# Nanobody Variants Against a Pseudomonas DUF1652 Protein

The target was a DUF1652 domain-containing protein from Pseudomonas.

Target sequence: MSVPFLSTLEIRNLIERALLPDLCTCECTDGRTLDLTLQKLDDPAQKVVLNGIPLESLQSSRAIANLIGEARYLLVQGTTQRHRVSG

Starting nanobody, numbered sequentially along the chain: QVQLVESGGGLVQPGGSLRLSCAASGSSISYIGMGWYRQAPGKQRELVAHINDGGSTNYADSVKGRFTISRDNAKNTVYLQMNSLKPEDTAVYYCNRSAFNFLPPSVTISFGGDSWGQGTQVTVSS

The predicted pose of the binder on its target:
Amino acid sequence: MSVPFLSTLEIRNLIERALLPDLCTCECTDGRTLDLTLQKLDDPAQKVVLNGIPLESLQSSRAIANLIGEARYLLVQGTTQRHRVSG
Amino acid sequence: QVQLVESGGGLVQPGGSLRLSCAASGSSISYIGMGWYRQAPGKQRELVAHINDGGSTNYADSVKGRFTISRDNAKNTVYLQMNSLKPEDTAVYYCNRSAFNFLPPSVTISFGGDSWGQGTQVTVSS
Repeated sequence: MSVPFLSTLEIRNLIERALLPDLCTCECTDGRTLDLTLQKLDDPAQKVVLNGIPLESLQSSRAIANLIGEARYLLVQGTTQRHRVSG
Repeated sequence: QVQLVESGGGLVQPGGSLRLSCAASGSSISYIGMGWYRQAPGKQRELVAHINDGGSTNYADSVKGRFTISRDNAKNTVYLQMNSLKPEDTAVYYCNRSAFNFLPPSVTISFGGDSWGQGTQVTVSS
């Protein structure tokens, strides 16, 4: 039986810490998939939720880094709106 | 908030065409990515077509070459031109914010503040 790269808890902590200062929570309720919520620190109504991320896809540092980058990208793409400049 | 209204669905024979419209109100959608999704009975909602704020497009393999997504920012509207329709295309079609991504297809993506409209039914039947 092979040893996993990182435990589920270690993966969750790594992702959550890497996405600071934005608020990230990771949950794994079925032992197989990770659900990730990422919210803007200064506007938590602006958020993105990724459901069903297979833990088997997170078995390397590169895979985890790619997930982190994609979550940040999606937060910007999904929550970016042009606002009038405050003046 | 942005309100999105889908229209243009209907009953069509195989090989036919339909053009769906997604009219946005409340806020401009010109600087966000938009997509068309569909959901057949008993299946999960799937992204069919995506258009980014610069006009670049992406399509599900099952519709490439048959469907074309476009946007008219002056009218705050997104369109889906559907040609060569097949019975497999039968579904309720929805528009919403969308981002192209590199995540596995099993991953579902939701954005805060998003709500799904009632959609527009497309039925392809002989």

All structures were computed models, and the binding outcomes drawn from them were predictions rather than measurements.

## The CDR3 strand

Against the target, the T108V/G112A variant was predicted to perform better than the starting nanobody. Both positions lay in CDR3 and kept their main-chain hydrogen bonds to a target strand, position 108 with Asn51 and position 112 with Lys47. The new methyl group of Ala112 met target Ala45, and binder Leu103 gained contact with target Leu67. Valine suits extended strands and alanine is less flexible than glycine, so either swap may have steadied the pairing. This variant became the baseline, the best design so far and the parent of the next.

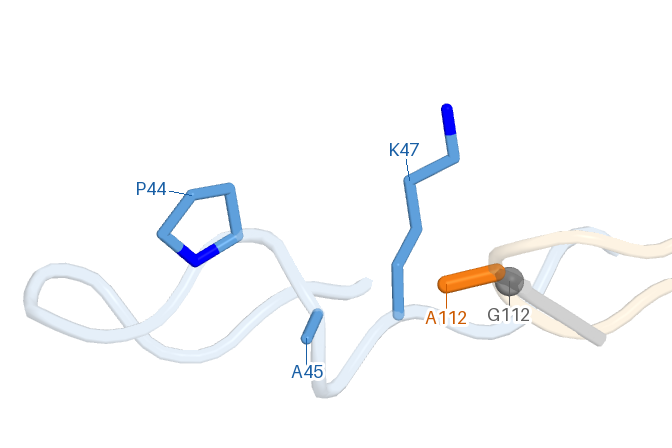
G112A is shown with target Pro44, Ala45 and Lys47, with the old side chain in gray, the new in orange and the target residues in blue. These views use one predicted model apiece and draw its polar contacts as dashes; the description keeps to bonds found in a majority of the models.

In the S110M variant, predicted recognition of the target was far poorer. Binder Ser110 had paired its backbone with target Val49, but with methionine the complex could not be modeled reliably. Methionine offers the same backbone groups, which suggested that its longer side chain was the difficulty.

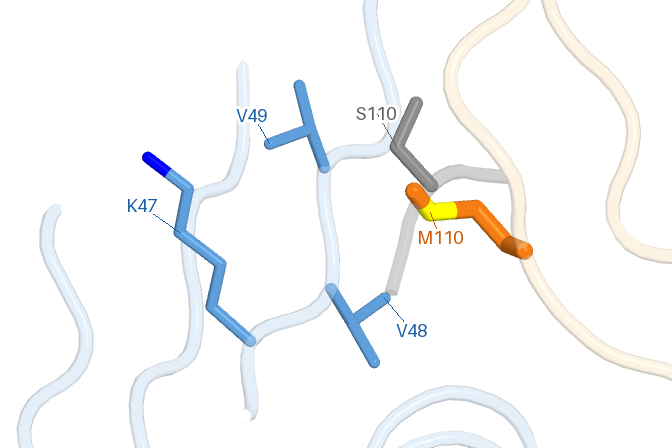
S110M is shown with target Lys47, Val48 and Val49.

Introduced into the baseline, I109W produced a large loss in predicted binding. Binder Ile109 had rested against target Leu50 and Leu74, bridging a strand and a helix. The variant had no dependable placement, perhaps because a broad, rigid indole could not fit where the branched aliphatic chain had sat.

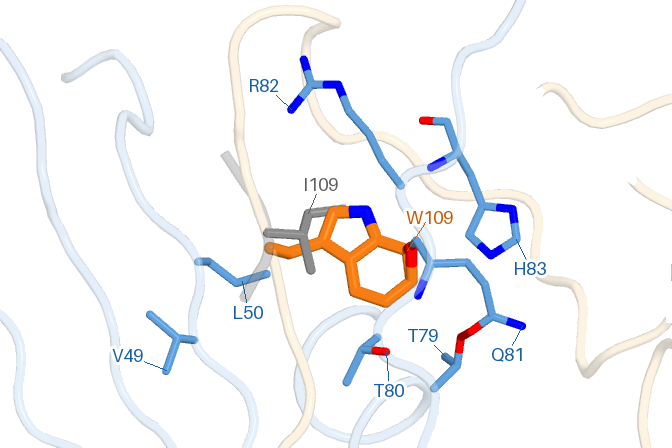
I109W is shown with target Val49, Leu50 and Thr79 through His83.

The G26W/R97S/S106M/S110Y form was predicted to perform far worse than the baseline. Binder Gly26, in CDR1, had only grazed target Val85, as Arg97 had target Gln81 and Ser106 had target Asn51 and Gly52. No trustworthy complex emerged. Bulk at position 110, opposite target Val49, was again a suspect, although the four swaps could not be separated.

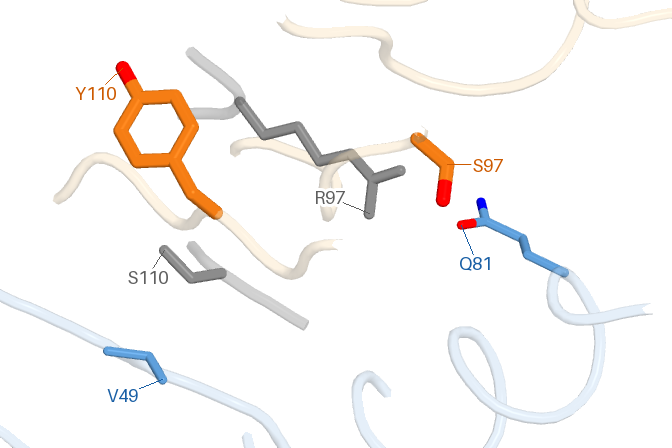
S110Y and R97S are shown with target Val49 and Gln81.

## The loops facing the target helix

In the F102E variant, predicted recognition was intact. In CDR3, Phe102 had leaned on target Asn66, whereas Glu102 formed a backbone hydrogen bond with target Glu70 and brought two negative charges close together. The bond and the repulsion may have offset each other. Binder Leu103 and Ala112 also lost their contacts with target Leu67 and Ala45, so neither contact seemed essential. The baseline kept Phe102.

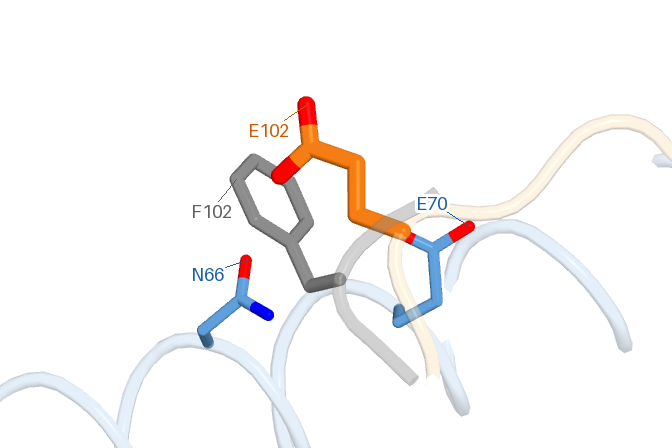
F102E is shown with target Asn66 and Glu70.

Made in the baseline, R97Q/F111L produced a loss in computed binding. Binder Arg97 had only brushed target Gln81, while Phe111 had lain against target Val48, Leu74 and Gly78 in the starting model. Leucine may have covered that nonpolar patch less fully than the ring, but the variant's model was too uncertain to show this, and neither swap was tested alone.

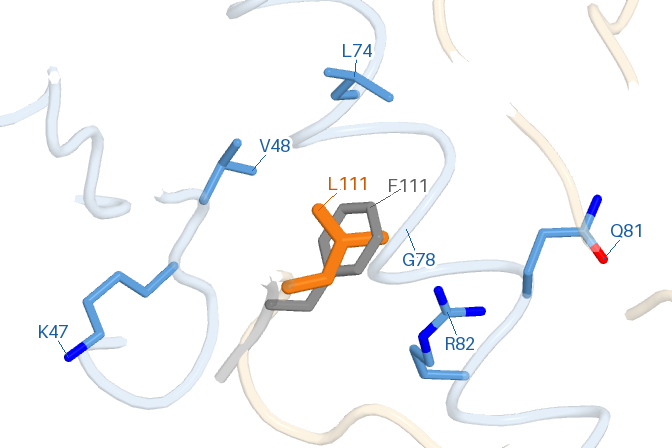
F111L is shown with target residues including Val48, Leu74 and Gly78.

Against the target, the A99P form was predicted to outperform the baseline. Ala99, early in CDR3, had made no consistent contact, whereas Pro99 settled against target Leu74. The nanobody shifted, and its Leu103 and Ala112 parted from target Leu67 and Ala45. Proline supplies a nonpolar ring and restricts the backbone, and either property could explain the gain. The swap was carried forward.

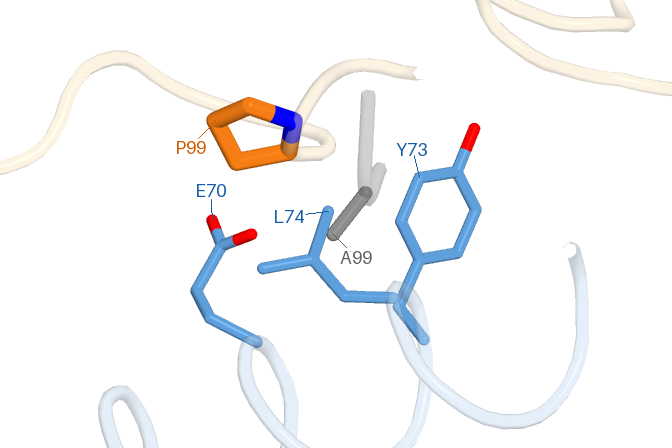
A99P is shown with target Glu70, Tyr73 and Leu74, with the old binder laid onto the new pose.

In the Y31F/G33D/V107I/G113M variant, modeled recognition was far poorer. Binder Tyr31 had lacked a steady partner, and Gly33 and Gly113 had only skimmed target Tyr73 and Ala45, respectively. Val107, however, had nestled against target Leu50 and Ile53. Crowding there or the loss of two flexible glycines might have been responsible, but without a reliable structure the cause remained open.

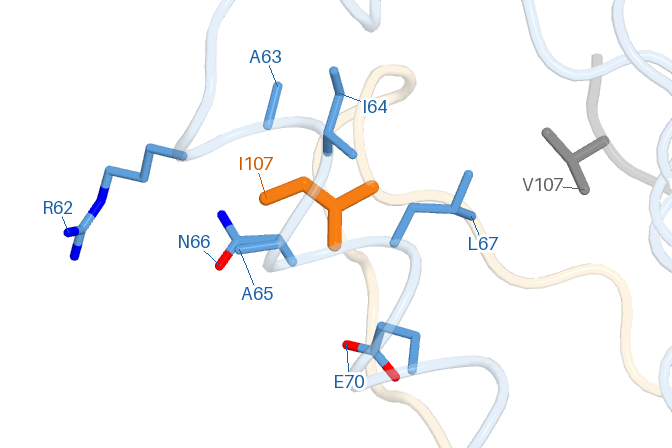
V107I is shown with target Arg62 through Leu67 and Glu70, with the variant laid onto the earlier design's pose.

Placed in the baseline, L103V weakened predicted binding. Leu103 of CDR3 had pressed against target Glu70, but valine scarcely reached it, and the nanobody changed position. Even a charged residue such as glutamate offers methylene groups for packing, and the longer leucine was probably better able to use them.

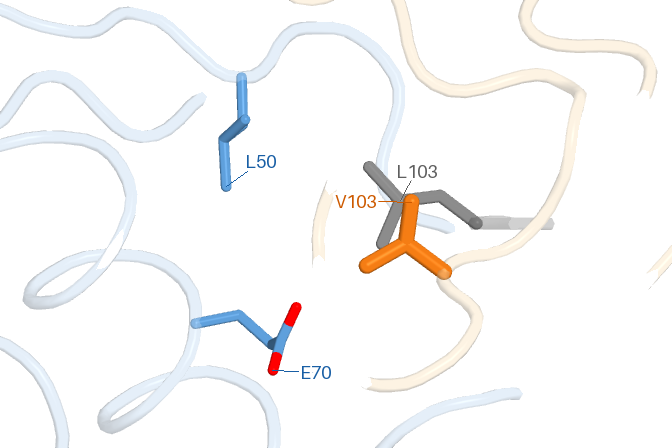
L103V is shown with target Leu50 and Glu70.

The P99H form was expected to bind less well than the baseline. Binder His99 still touched target Leu74, and Leu103 even regained target Leu67, so the contacts did not explain the loss. Since proline surpassed both alanine and histidine, its shape or its restraint of the loop may have mattered more than simply reaching the target.

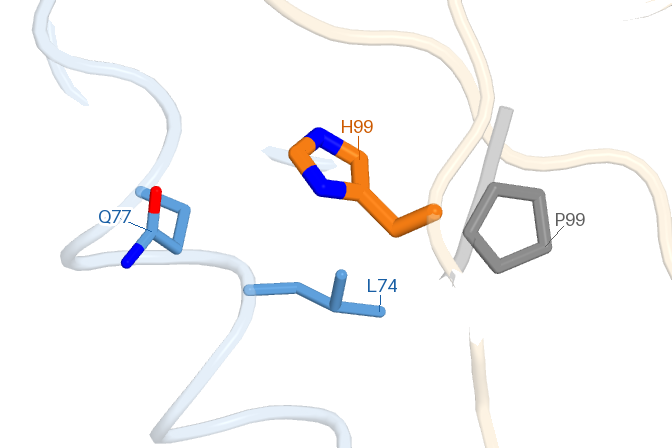
P99H is shown with target Leu74 and Gln77, with the old binder laid onto the new pose.

In the S98W/S106W variant, predicted recognition fell sharply. Binder Ser98 had lain at the fringe of target Tyr73 and Leu74, and Ser106 had hydrogen-bonded to the backbone of target Gly52. The swaps removed that hydroxyl and added two large rings to CDR3. Either change could have disturbed the fit, and no convincing arrangement was found.

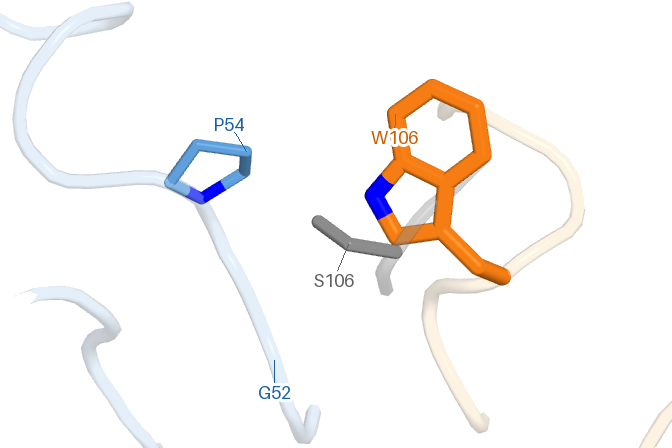
S106W is shown with target Gly52 and Pro54.

Introduced into the baseline, F100K produced no net change in predicted binding. Like the phenylalanine before it, binder Lys100 made a backbone hydrogen bond to target Glu70 and lay against target Tyr73. The hydrocarbon stem of lysine apparently stood in for the ring. The baseline retained Phe100.

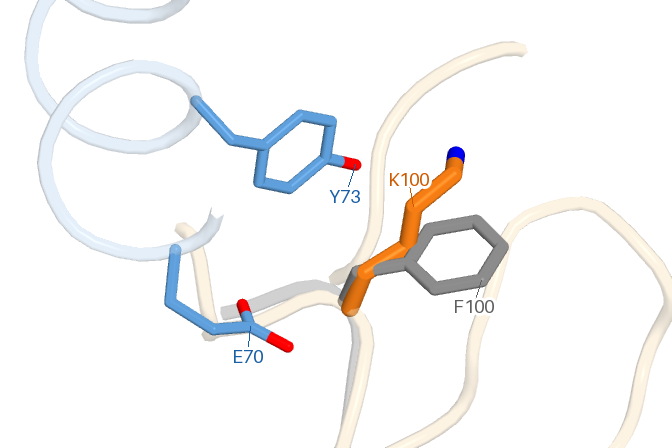
F100K is shown with target Glu70 and Tyr73.

## CDR1 and the flanks of CDR3

Against the target, the Y31N/G33S/F102Y/A112D form was predicted to do better than the baseline. In CDR1, Asn31 came lightly into contact with target Tyr73, and Ser33 turned glycine's marginal touch on that ring into packing and hydrogen bonds. In CDR3, Tyr102 made a backbone hydrogen bond to target Glu70, where Phe102 had lacked a steady partner. Asp112 preserved alanine's backbone pairing and packing with target Lys47. The small polar serine was a plausible contributor, but no swap was isolated, and all four entered the baseline.

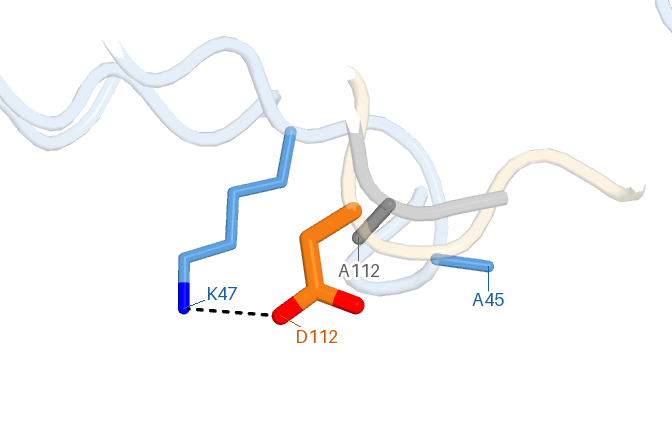
A112D is shown with target Ala45 and Lys47.

In the R97E variant, computed recognition was far poorer. By this stage binder Arg97 was well engaged, hydrogen-bonding to the backbone of target Leu74 and lying along Leu74, Gln77, Gly78 and Gln81. Glutamate is shorter, oppositely charged and unable to donate a hydrogen bond to a carbonyl, which may explain why the variant had no well-defined binding mode.

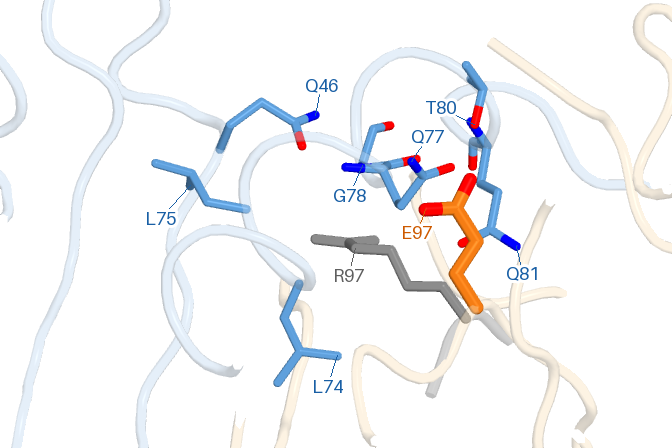
R97E is shown with target residues including Leu74, Gln77, Gly78 and Gln81, with the variant laid onto the earlier design's pose.

Added to the baseline, V107D/D112I caused a large loss in predicted binding. Binder Val107 had covered target Leu50 and Ile53, and Asp112 had paired with target Lys47. The variant could not be positioned with confidence. Burying a carboxylate against two hydrophobic residues is costly, making Asp107 the likelier cause, though Ile112 could not be excluded.

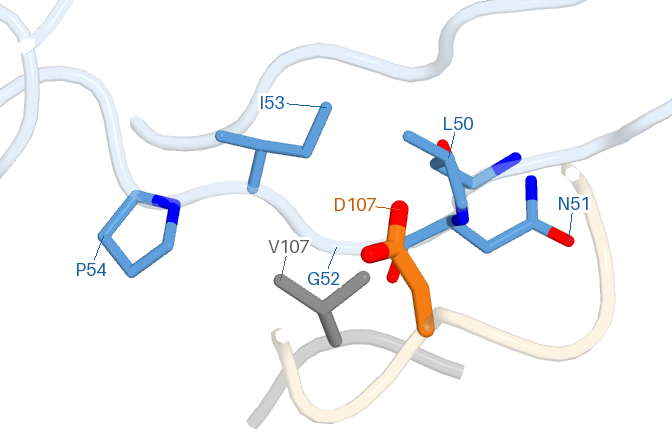
V107D is shown with target Leu50 through Pro54, with the variant laid onto the earlier design's pose.

The D114T form was predicted to perform far better than the baseline. Neither residue at this late CDR3 position made lasting contact with the target, so the effect was presumably indirect. The nanobody moved, its Ser33 leaving target Tyr73 to hydrogen-bond with Gln77, while its Arg97 gained contact with target Val48. Removing a charge or adding a strand-favoring residue may have reshaped the base of the loop. The swap was kept.

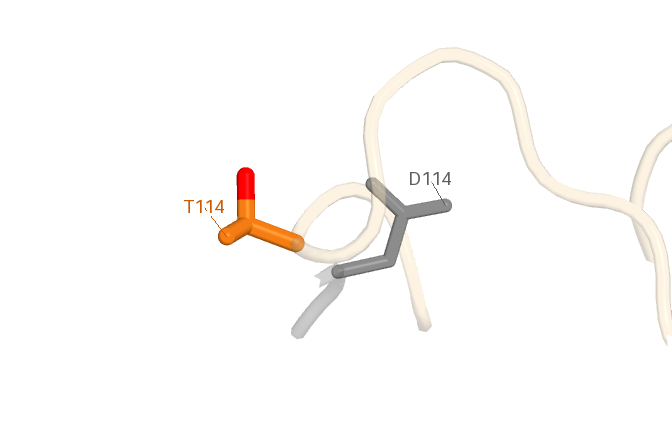
D114T is shown with the old binder laid onto the new pose and no target residue near enough to draw.

## The whole interface

The best design combined Y31N/G33S/A99P/F102Y/T108V/G112D/D114T. It was predicted to bind far better than the starting nanobody, and its interface was modeled with confidence.

Final sequence: QVQLVESGGGLVQPGGSLRLSCAASGSSISNISMGWYRQAPGKQRELVAHINDGGSTNYADSVKGRFTISRDNAKNTVYLQMNSLKPEDTAVYYCNRSPFNYLPPSVVISFDGTSWGQGTQVTVSS

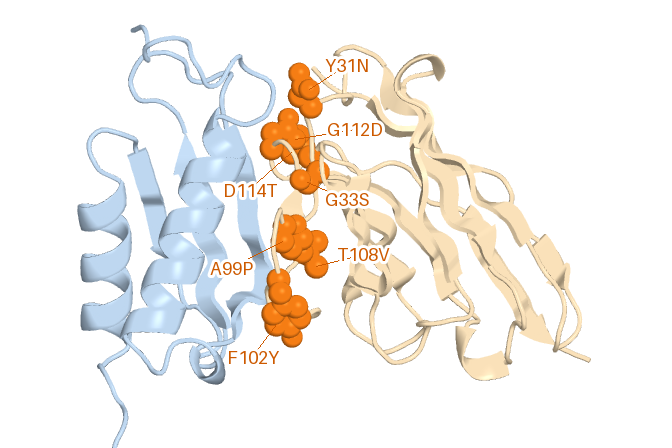
The final complex is shown with the target in pale blue, the binder in pale orange and side chains that differ from the start as orange spheres.

The predictions favored a CDR3 that engaged both the strand and the helix of the target. Along the strand, binder Val108 and Ser110 paired their backbones with target Asn51 and Val49, and Ser106 bonded to target Gly52. Aliphatic side chains supplied the packing, with binder Pro104 on target Pro54, Val107 on Leu50 and Ile53, and Ile109 on Leu50 and Leu74.

Along the helix, the models favored a long hydrogen-bond donor at binder position 97, proline at 99 and the reach of leucine at 103. The backbones of binder residues 100 and 101 held target Glu70, while positions 100 and 102 tolerated different side chains. Binder Ile32 and Ser33 met target Gln77, and threonine was strongly preferred to aspartate at binder position 114.

The clearest things to avoid in the binder, by these predictions, were a large ring at 109, a long side chain at 110 and a negative charge at 97. Evidence against a charge at 107, bulk at 106 or a smaller residue at 111 came only from combined swaps and was less certain.